The target is a YolD-like protein from Gracilibacillus: MEKDMEKPILSVDQLEEMETTLNEALENSLPVTIKYHKNKRIHQVTGSIKTPKNGKITIVTSDDILFINIGEIIGVNTL

The starting antibody Fv, numbered sequentially along each chain: VH: QVQLQQSGAELVKPGASVKLSCKASGYSPPLLNINWVRQRPEQGLEWIGWINPSDGDAQYNEKFKGKATLTTDTSSSTAYMQLSRLTSEDSAVYFCARSNFAGYFDYWGQGTLVTVSA VL: DIVMTQSPATLSVTPGDRVSLSCRASQSVGKYLHWYQQKSHESPRLLIKYASSLQSGIPSRFSGSGSGSDFTLSINSVEPEDVGVYYCQNTHQSPTTFGAGTKLELK

Backbone model:
Amino acid sequence: MEKDMEKPILSVDQLEEMETTLNEALENSLPVTIKYHKNKRIHQVTGSIKTPKNGKITIVTSDDILFINIGEIIGVNTL
Amino acid sequence: QVQLQQSGAELVKPGASVKLSCKASGYSPPLLNINWVRQRPEQGLEWIGWINPSDGDAQYNEKFKGKATLTTDTSSSTAYMQLSRLTSEDSAVYFCARSNFAGYFDYWGQGTLVTVSA
Amino acid sequence: DIVMTQSPATLSVTPGDRVSLSCRASQSVGKYLHWYQQKSHESPRLLIKYASSLQSGIPSRFSGSGSGSDFTLSINSVEPEDVGVYYCQNTHQSPTTFGAGTKLELK
């Protein structure tokens, strides 16, 4: 059973690093792992991001296409 | 250097349509969205919508659905906005602006004045 | 839609004044709040992103603060070229929305 979690507050530096990582991944077609907070839980998804949408990230996994609000994202890493 | 060059001023009659353009240069167009913003005389900024030049995907502010239609020509790195069934309330300066995932507009075009007059 | 409320509507200043402009969101936007300056007959330009990150090329007399729903743009010593209208923008969710603006003018 996963415990409900409060949304972590990101610093400006973390937000700027996240933006840079997403841009580099898109430019270089690199898969990413995105951590996001939704419904009081931390989730993680890995896949390829698509071109930006207003306020959302589209990520394509082997099985799904997911839409994640930018405000819900708490971390991004390239593989 | 990034530039967004917009088409020239338009003077049109009520009921007409116009098509405005925004040509992007100095960056790779498929990576970023082109947004459109209306500013009526002595008024603030209203977001109309965005379009992605790579796939033509677009999203509209509900307020402007049926008024604005966004398209692109990827080969010329140009985004277009058609405004239809114009009235005097549509007289404004229309800006295009670039955004990424964060949604802020880091570069703006110079604006296109549209005047709707009988 | 998130409503962005800016105050005051107009602010009359003397060069050298320290001033603060307020922007309030109708619900939390975290740090996805950005500030623009629009001088007369010009396009807006980005001043501050993520509430407090100064955009490259913007003078250091500009600063931003706040998180959640209450935000402030500060100019620590106003210069004559700072006259214009200042807008805040929410990008936390769609649609992106702007405040009505604060007009900064000289006395």

Every structure and outcome here comes from a computer prediction of the interface, not from a measurement.

What is the predicted binding outcome of changing heavy serine 54 to leucine and light threonine 91 to phenylalanine? The serine only grazes target Thr51, and the threonine is at the edge of contact with target Ile70.

Result: A large reduction, so the starting design remains the parent sequence. The variant cannot be placed reliably on the target. Two bulkier side chains may crowd the interface, but their effects cannot be separated.

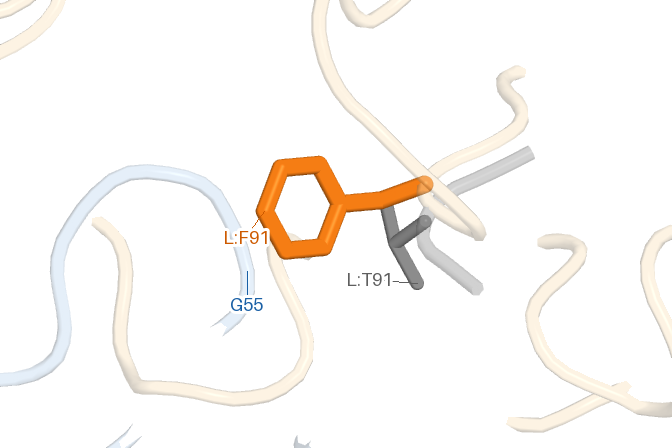
Light threonine 91 to phenylalanine with target Gly55, showing the old side chain in gray, the new one in orange and the target in blue. Throughout, dashed lines are the polar contacts of just the one model drawn; the text goes by what most predictions agree on, which may be fewer bonds.

Is predicted binding preserved in the variant with light lysine 31 to leucine and light tyrosine 50 to glutamate? The lysine rests against target Ser11 and Leu15. The tyrosine covers target Val12, Leu15 and Glu16 and hydrogen bonds to Glu19.

Result: No, it is sharply reduced, and both replacements are dropped. No dependable bound arrangement emerges. A plausible cause is that light Glu50 removes a ring from the target helix and brings negative charge toward target Glu16 and Glu19.

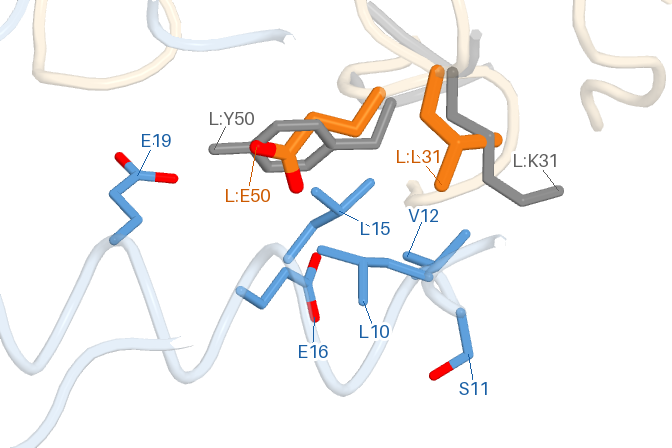
Light tyrosine 50 to glutamate and lysine 31 to leucine, overlaid on the earlier design's pose with target Ser11, Val12, Leu15, Glu16 and Glu19.

Is predicted binding lower or higher after changing heavy alanine 102 to methionine and light lysine 31 to tyrosine? The alanine scarcely reaches target Glu19 and Ile70, while the lysine contacts target Ser11 and Leu15.

Result: Higher, and this variant becomes the parent sequence. Heavy Met102 fits against target Met18, Glu19 and Ile70, and light Tyr31 lies along target Leu10, Ser11, Val12 and Leu15. Elsewhere, light Lys49 gains a salt bridge to target Glu19. The flexible methionine and broad ring probably bury more surface, though neither can be credited alone.

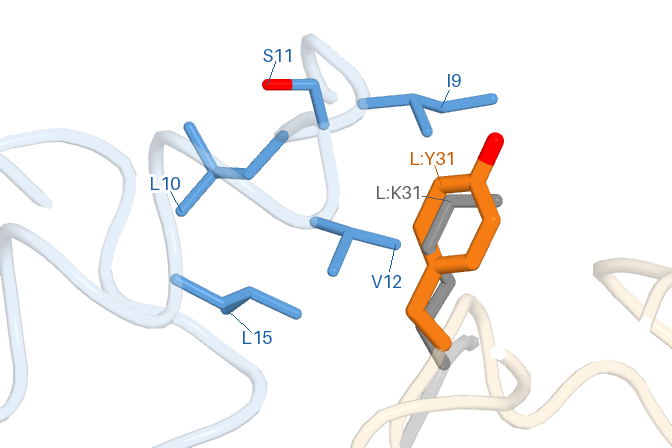
Light lysine 31 to tyrosine, with target Ile9 through Val12 and Leu15.

What is the expected effect on binding of changing light glycine 30 to glutamate? The glycine has no lasting contact with the target.

Result: An improvement, which is carried into the parent sequence. Light Glu30 forms a salt bridge with target Lys7 and leans on Ile9. The gain likely comes from adding a side chain whose charge complements this target loop.

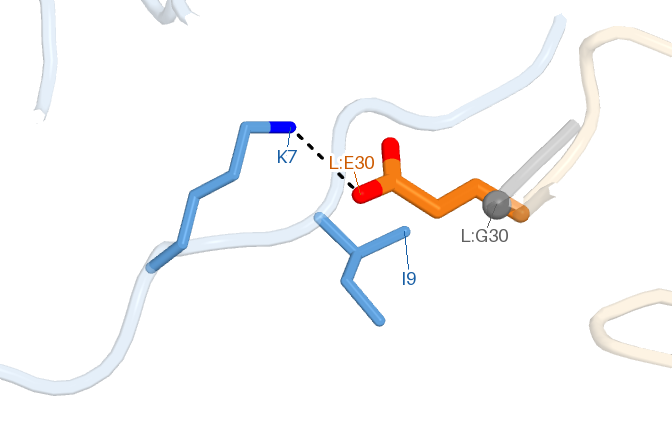
Light glycine 30 to glutamate, with target Lys7 and Ile9.

Is modelled binding preserved in the variant with heavy methionine 102 to histidine and light tyrosine 32 to valine? The methionine touches target Met18, Glu19 and Ile70. The tyrosine sits against target Leu15 and Gly71 and hydrogen bonds to the Ile70 backbone.

Result: No, it is greatly reduced, and the parent sequence stands. Heavy His102 touches only target Ile70, and light Val32 makes no consistent contact. Valine is short and has no hydroxyl, while histidine is more polar than methionine, so both may contribute.

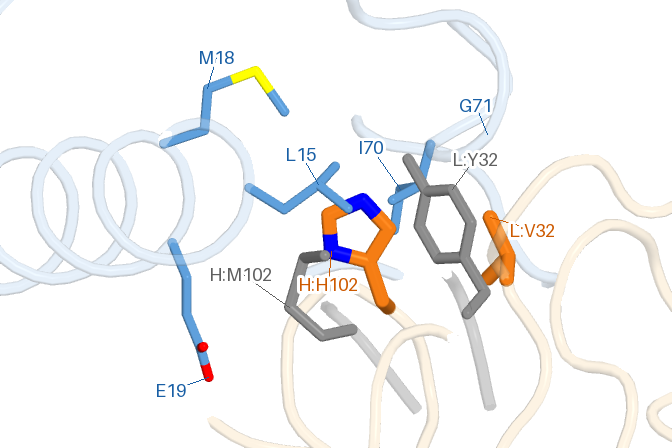
Heavy methionine 102 to histidine and light tyrosine 32 to valine, with target Leu15, Met18, Glu19, Ile70 and Gly71.

Is computed binding lower or higher after changing heavy asparagine 52 to histidine and light tyrosine 32 to glutamine? The asparagine lightly contacts target Thr51 and Pro52. The tyrosine engages target Leu15, Gly71 and the Ile70 backbone.

Result: Lower, so neither replacement is kept. Heavy His52 meets target Thr51 and Lys53, but light Gln32 has no stable contact, and heavy Asn33 loses its hydrogen bond to the target Pro52 backbone. These losses appear to outweigh the new contacts.

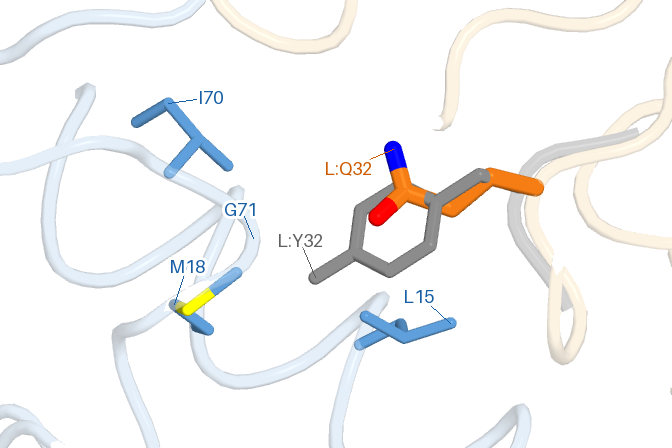
Light tyrosine 32 to glutamine, with target Leu15, Met18, Ile70 and Gly71.

What is the predicted binding outcome of changing heavy asparagine 100 to threonine and light tyrosine 50 to isoleucine? Both existing residues hydrogen bond to target Glu19, and the tyrosine also covers target Val12, Leu15 and Glu16.

Result: A large reduction, leaving the parent sequence unchanged. Heavy Thr100 still bonds to target Glu19, whereas light Ile50 keeps the packing but loses that bond. Heavy Met102 also slips away from target Ile70. The missing tyrosine hydroxyl is a reasonable suspect, although this pair does not isolate it.

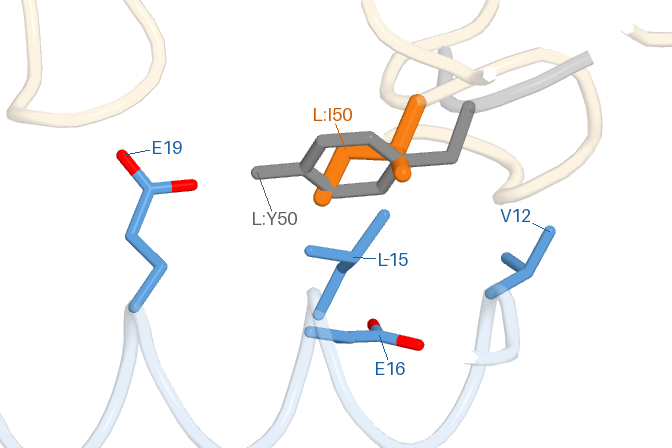
Light tyrosine 50 to isoleucine, with target Val12, Leu15, Glu16 and Glu19.

Is predicted binding preserved in the variant with heavy serine 54 to tyrosine and heavy phenylalanine 101 to leucine? The serine brushes target Thr51. The phenylalanine nestles among target Leu22, Asn23, Leu26, Pro52, Ile57 and Ile70, with a backbone hydrogen bond to Gly55.

Result: No, it is reduced, and the variant is set aside. Heavy Tyr54 finds no steady partner. Heavy Leu101 retains target Leu22, Leu26, Pro52 and Ile57 but loses the rest, suggesting that leucine fills this largely hydrophobic patch less well than a ring.

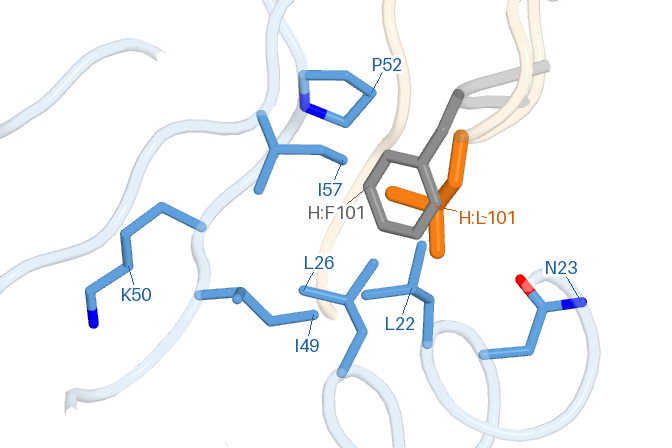
Heavy phenylalanine 101 to leucine, with target Leu22, Asn23, Leu26, Ile49, Pro52 and Ile57.

Is expected binding lower or higher after changing light lysine 49 to phenylalanine? This framework lysine forms a salt bridge with target Glu19.

Result: Neither; it is essentially the same, and the parent sequence keeps lysine. Light Phe49 rests on target Glu16, while heavy Asn33 and Phe101 gain packing with target Pro52 and Ile49, respectively. These contacts may offset the lost salt bridge, or the bridge may add little.

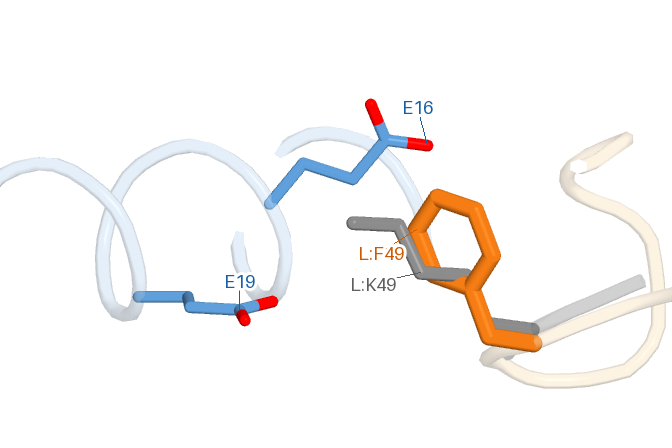
Light lysine 49 to phenylalanine, with target Glu16 and Glu19.

What is the modelled binding outcome of changing heavy phenylalanine 105 to arginine? This CDR-H3 residue makes only marginal contact with target Asn54.

Result: A reduction, so phenylalanine stays. Heavy Arg105 does not settle against the target, and light Lys49 loses its salt bridge while a few contacts appear elsewhere. The contacts do not clearly explain the drop; the phenylalanine may help support its own loop.

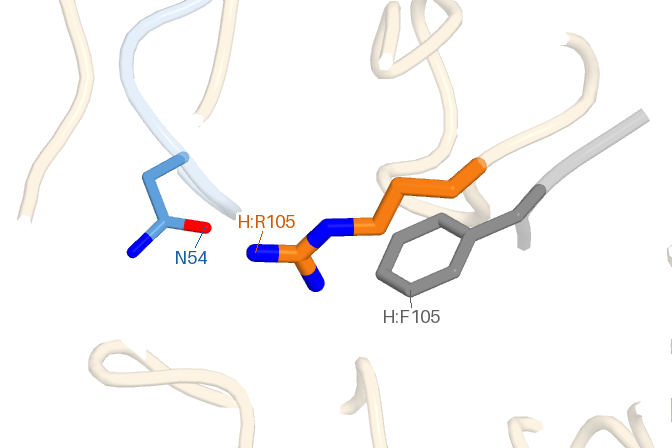
Heavy phenylalanine 105 to arginine, with target Asn54.

Is computed binding preserved in the variant with heavy asparagine 100 to glutamine and light tyrosine 32 to methionine? The asparagine hydrogen bonds to target Glu19. The tyrosine touches target Leu15 and Gly71 and bonds to the Ile70 backbone.

Result: No, it falls steeply, and the parent sequence is retained. Heavy Gln100 lies against target Glu19 and bonds to Asn23, while heavy Met102 loses contact with target Glu19. Light Met32 keeps only target Leu15. Methionine probably cannot stand in for both ring and hydroxyl, though the longer glutamine may also disturb the fit.

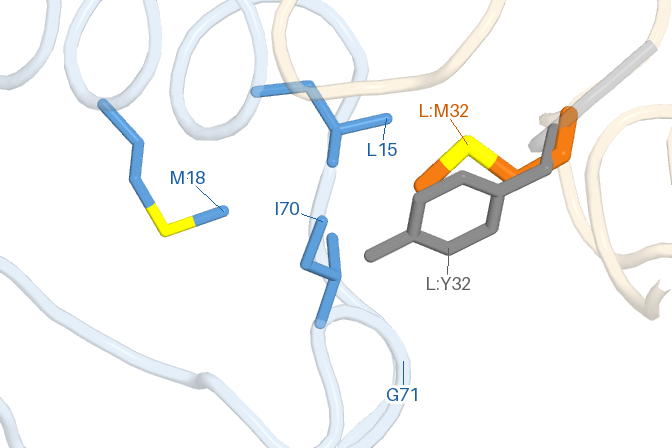
Light tyrosine 32 to methionine, with target Leu15, Met18, Ile70 and Gly71.

Is predicted binding lower or higher after changing heavy asparagine 100 to glycine and heavy glycine 103 to alanine? The asparagine hydrogen bonds to target Glu19, and the glycine just skims target Asn54.

Result: Higher, and both replacements enter the parent sequence. Heavy Gly100 gives up the hydrogen bond and only grazes target Pro52, while heavy Ala103 sits against target Asn54. Heavy Asp55 gains a salt bridge to target Lys53, and heavy Phe101 reaches target Ile49. Moving the flexible glycine may let CDR-H3 seat better, but each replacement's share is unknown.

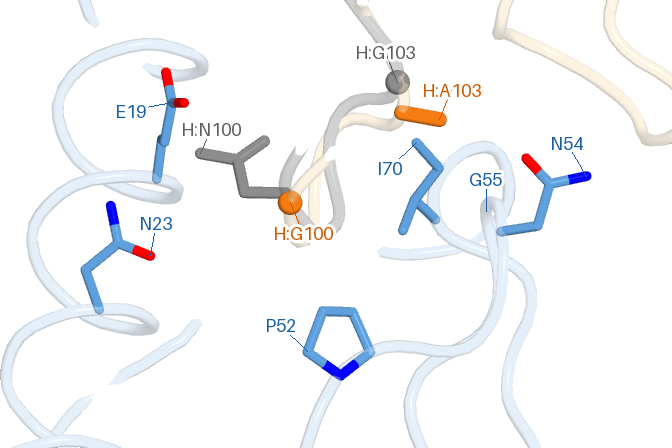
Heavy asparagine 100 to glycine and glycine 103 to alanine, with target Glu19, Asn23, Pro52 and Asn54.

What is the expected binding outcome of changing light tyrosine 31 to leucine? The tyrosine now lies along target Ile9, Leu10, Ser11 and Val12.

Result: No meaningful shift, and tyrosine stays. Light Leu31 contacts target Ser11, Val12 and Leu15. It seems to trade one stretch of hydrophobic surface for another, so a ring appears optional here.

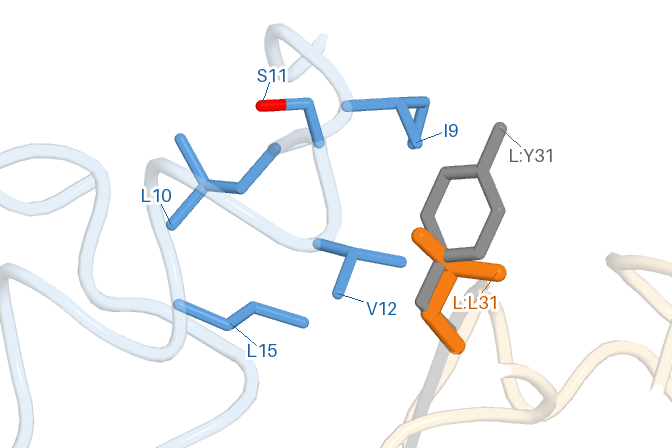
Light tyrosine 31 to leucine, with target Ile9 through Val12 and Leu15.

Is predicted binding preserved in the variant combining heavy asparagine 52 to aspartate with light tyrosine 31 to leucine? The asparagine hydrogen bonds to target Thr51 and the Pro52 backbone, and the tyrosine spans target Ile9 through Val12.

Result: Yes, it is essentially preserved, and the parent sequence does not change. Light Leu31 repeats its contacts from the previous variant. Heavy Asp52 keeps the bond to target Thr51 and swaps the backbone bond for a salt bridge to target Lys53, apparently an even exchange.

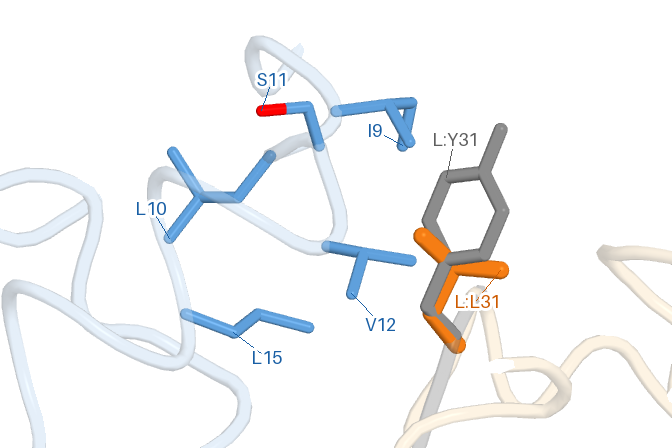
Light tyrosine 31 to leucine in the paired variant, with target Ile9 through Val12 and Leu15.

Is modelled binding lower or higher after changing heavy proline 30 to isoleucine and heavy phenylalanine 101 to leucine? The proline touches target Leu26 and Thr51. The phenylalanine contacts target Leu22, Asn23, Leu26, Ile49, Pro52 and Ile57.

Result: Lower, and neither is adopted. Heavy Ile30 loses target Leu26 and hardly reaches Thr51, while heavy Leu101 loses target Ile49. Thinner hydrophobic packing is the likely cause. Both variants with heavy Leu101 fare worse, though each carries another replacement.

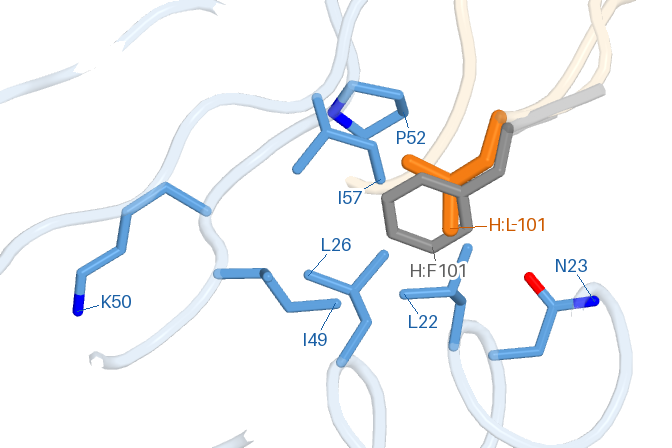
Heavy phenylalanine 101 to leucine, with target Leu22, Asn23, Leu26, Ile49, Pro52 and Ile57.

The best design carries heavy Gly100, Met102 and Ala103 with light Glu30 and Tyr31. Its interface is modelled with confidence, and it is predicted to bind far better than the starting design.

Its sequence is: VH: QVQLQQSGAELVKPGASVKLSCKASGYSPPLLNINWVRQRPEQGLEWIGWINPSDGDAQYNEKFKGKATLTTDTSSSTAYMQLSRLTSEDSAVYFCARSGFMAYFDYWGQGTLVTVSA VL: DIVMTQSPATLSVTPGDRVSLSCRASQSVEYYLHWYQQKSHESPRLLIKYASSLQSGIPSRFSGSGSGSDFTLSINSVEPEDVGVYYCQNTHQSPTTFGAGTKLELK

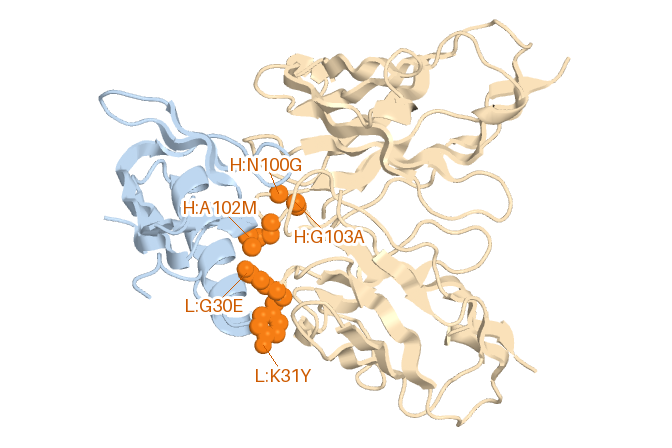
The whole final complex, with the target pale blue, the binder pale orange and side chains that differ from the start as orange spheres.

Against this target, the predictions favor three aromatic anchors, each inferred from paired replacements. Heavy Phe101 fills the patch around target Leu22, Leu26, Ile49, Pro52 and Ile57. Light Tyr32 and Tyr50 combine packing around target Leu15 with hydrogen bonds to the target Ile70 backbone and Glu19, respectively.

Around these anchors, they favor an acidic side chain at light 30 facing target Lys7, and tyrosine or leucine at light 31. In CDR-H3, the favored combination is glycine at heavy 100, methionine at 102 and alanine at 103, with phenylalanine retained at 105. The target loop from Thr51 to Lys53 suits polar and acidic partners: asparagine or aspartate at heavy 52, alongside heavy Asn33, Asp55 and Asp57.

The predictions argue against trading the anchors for smaller side chains, placing negative charge at light 50 beside the target's glutamates, putting arginine at heavy 105, or adding bulk at heavy 54 and light 91 together.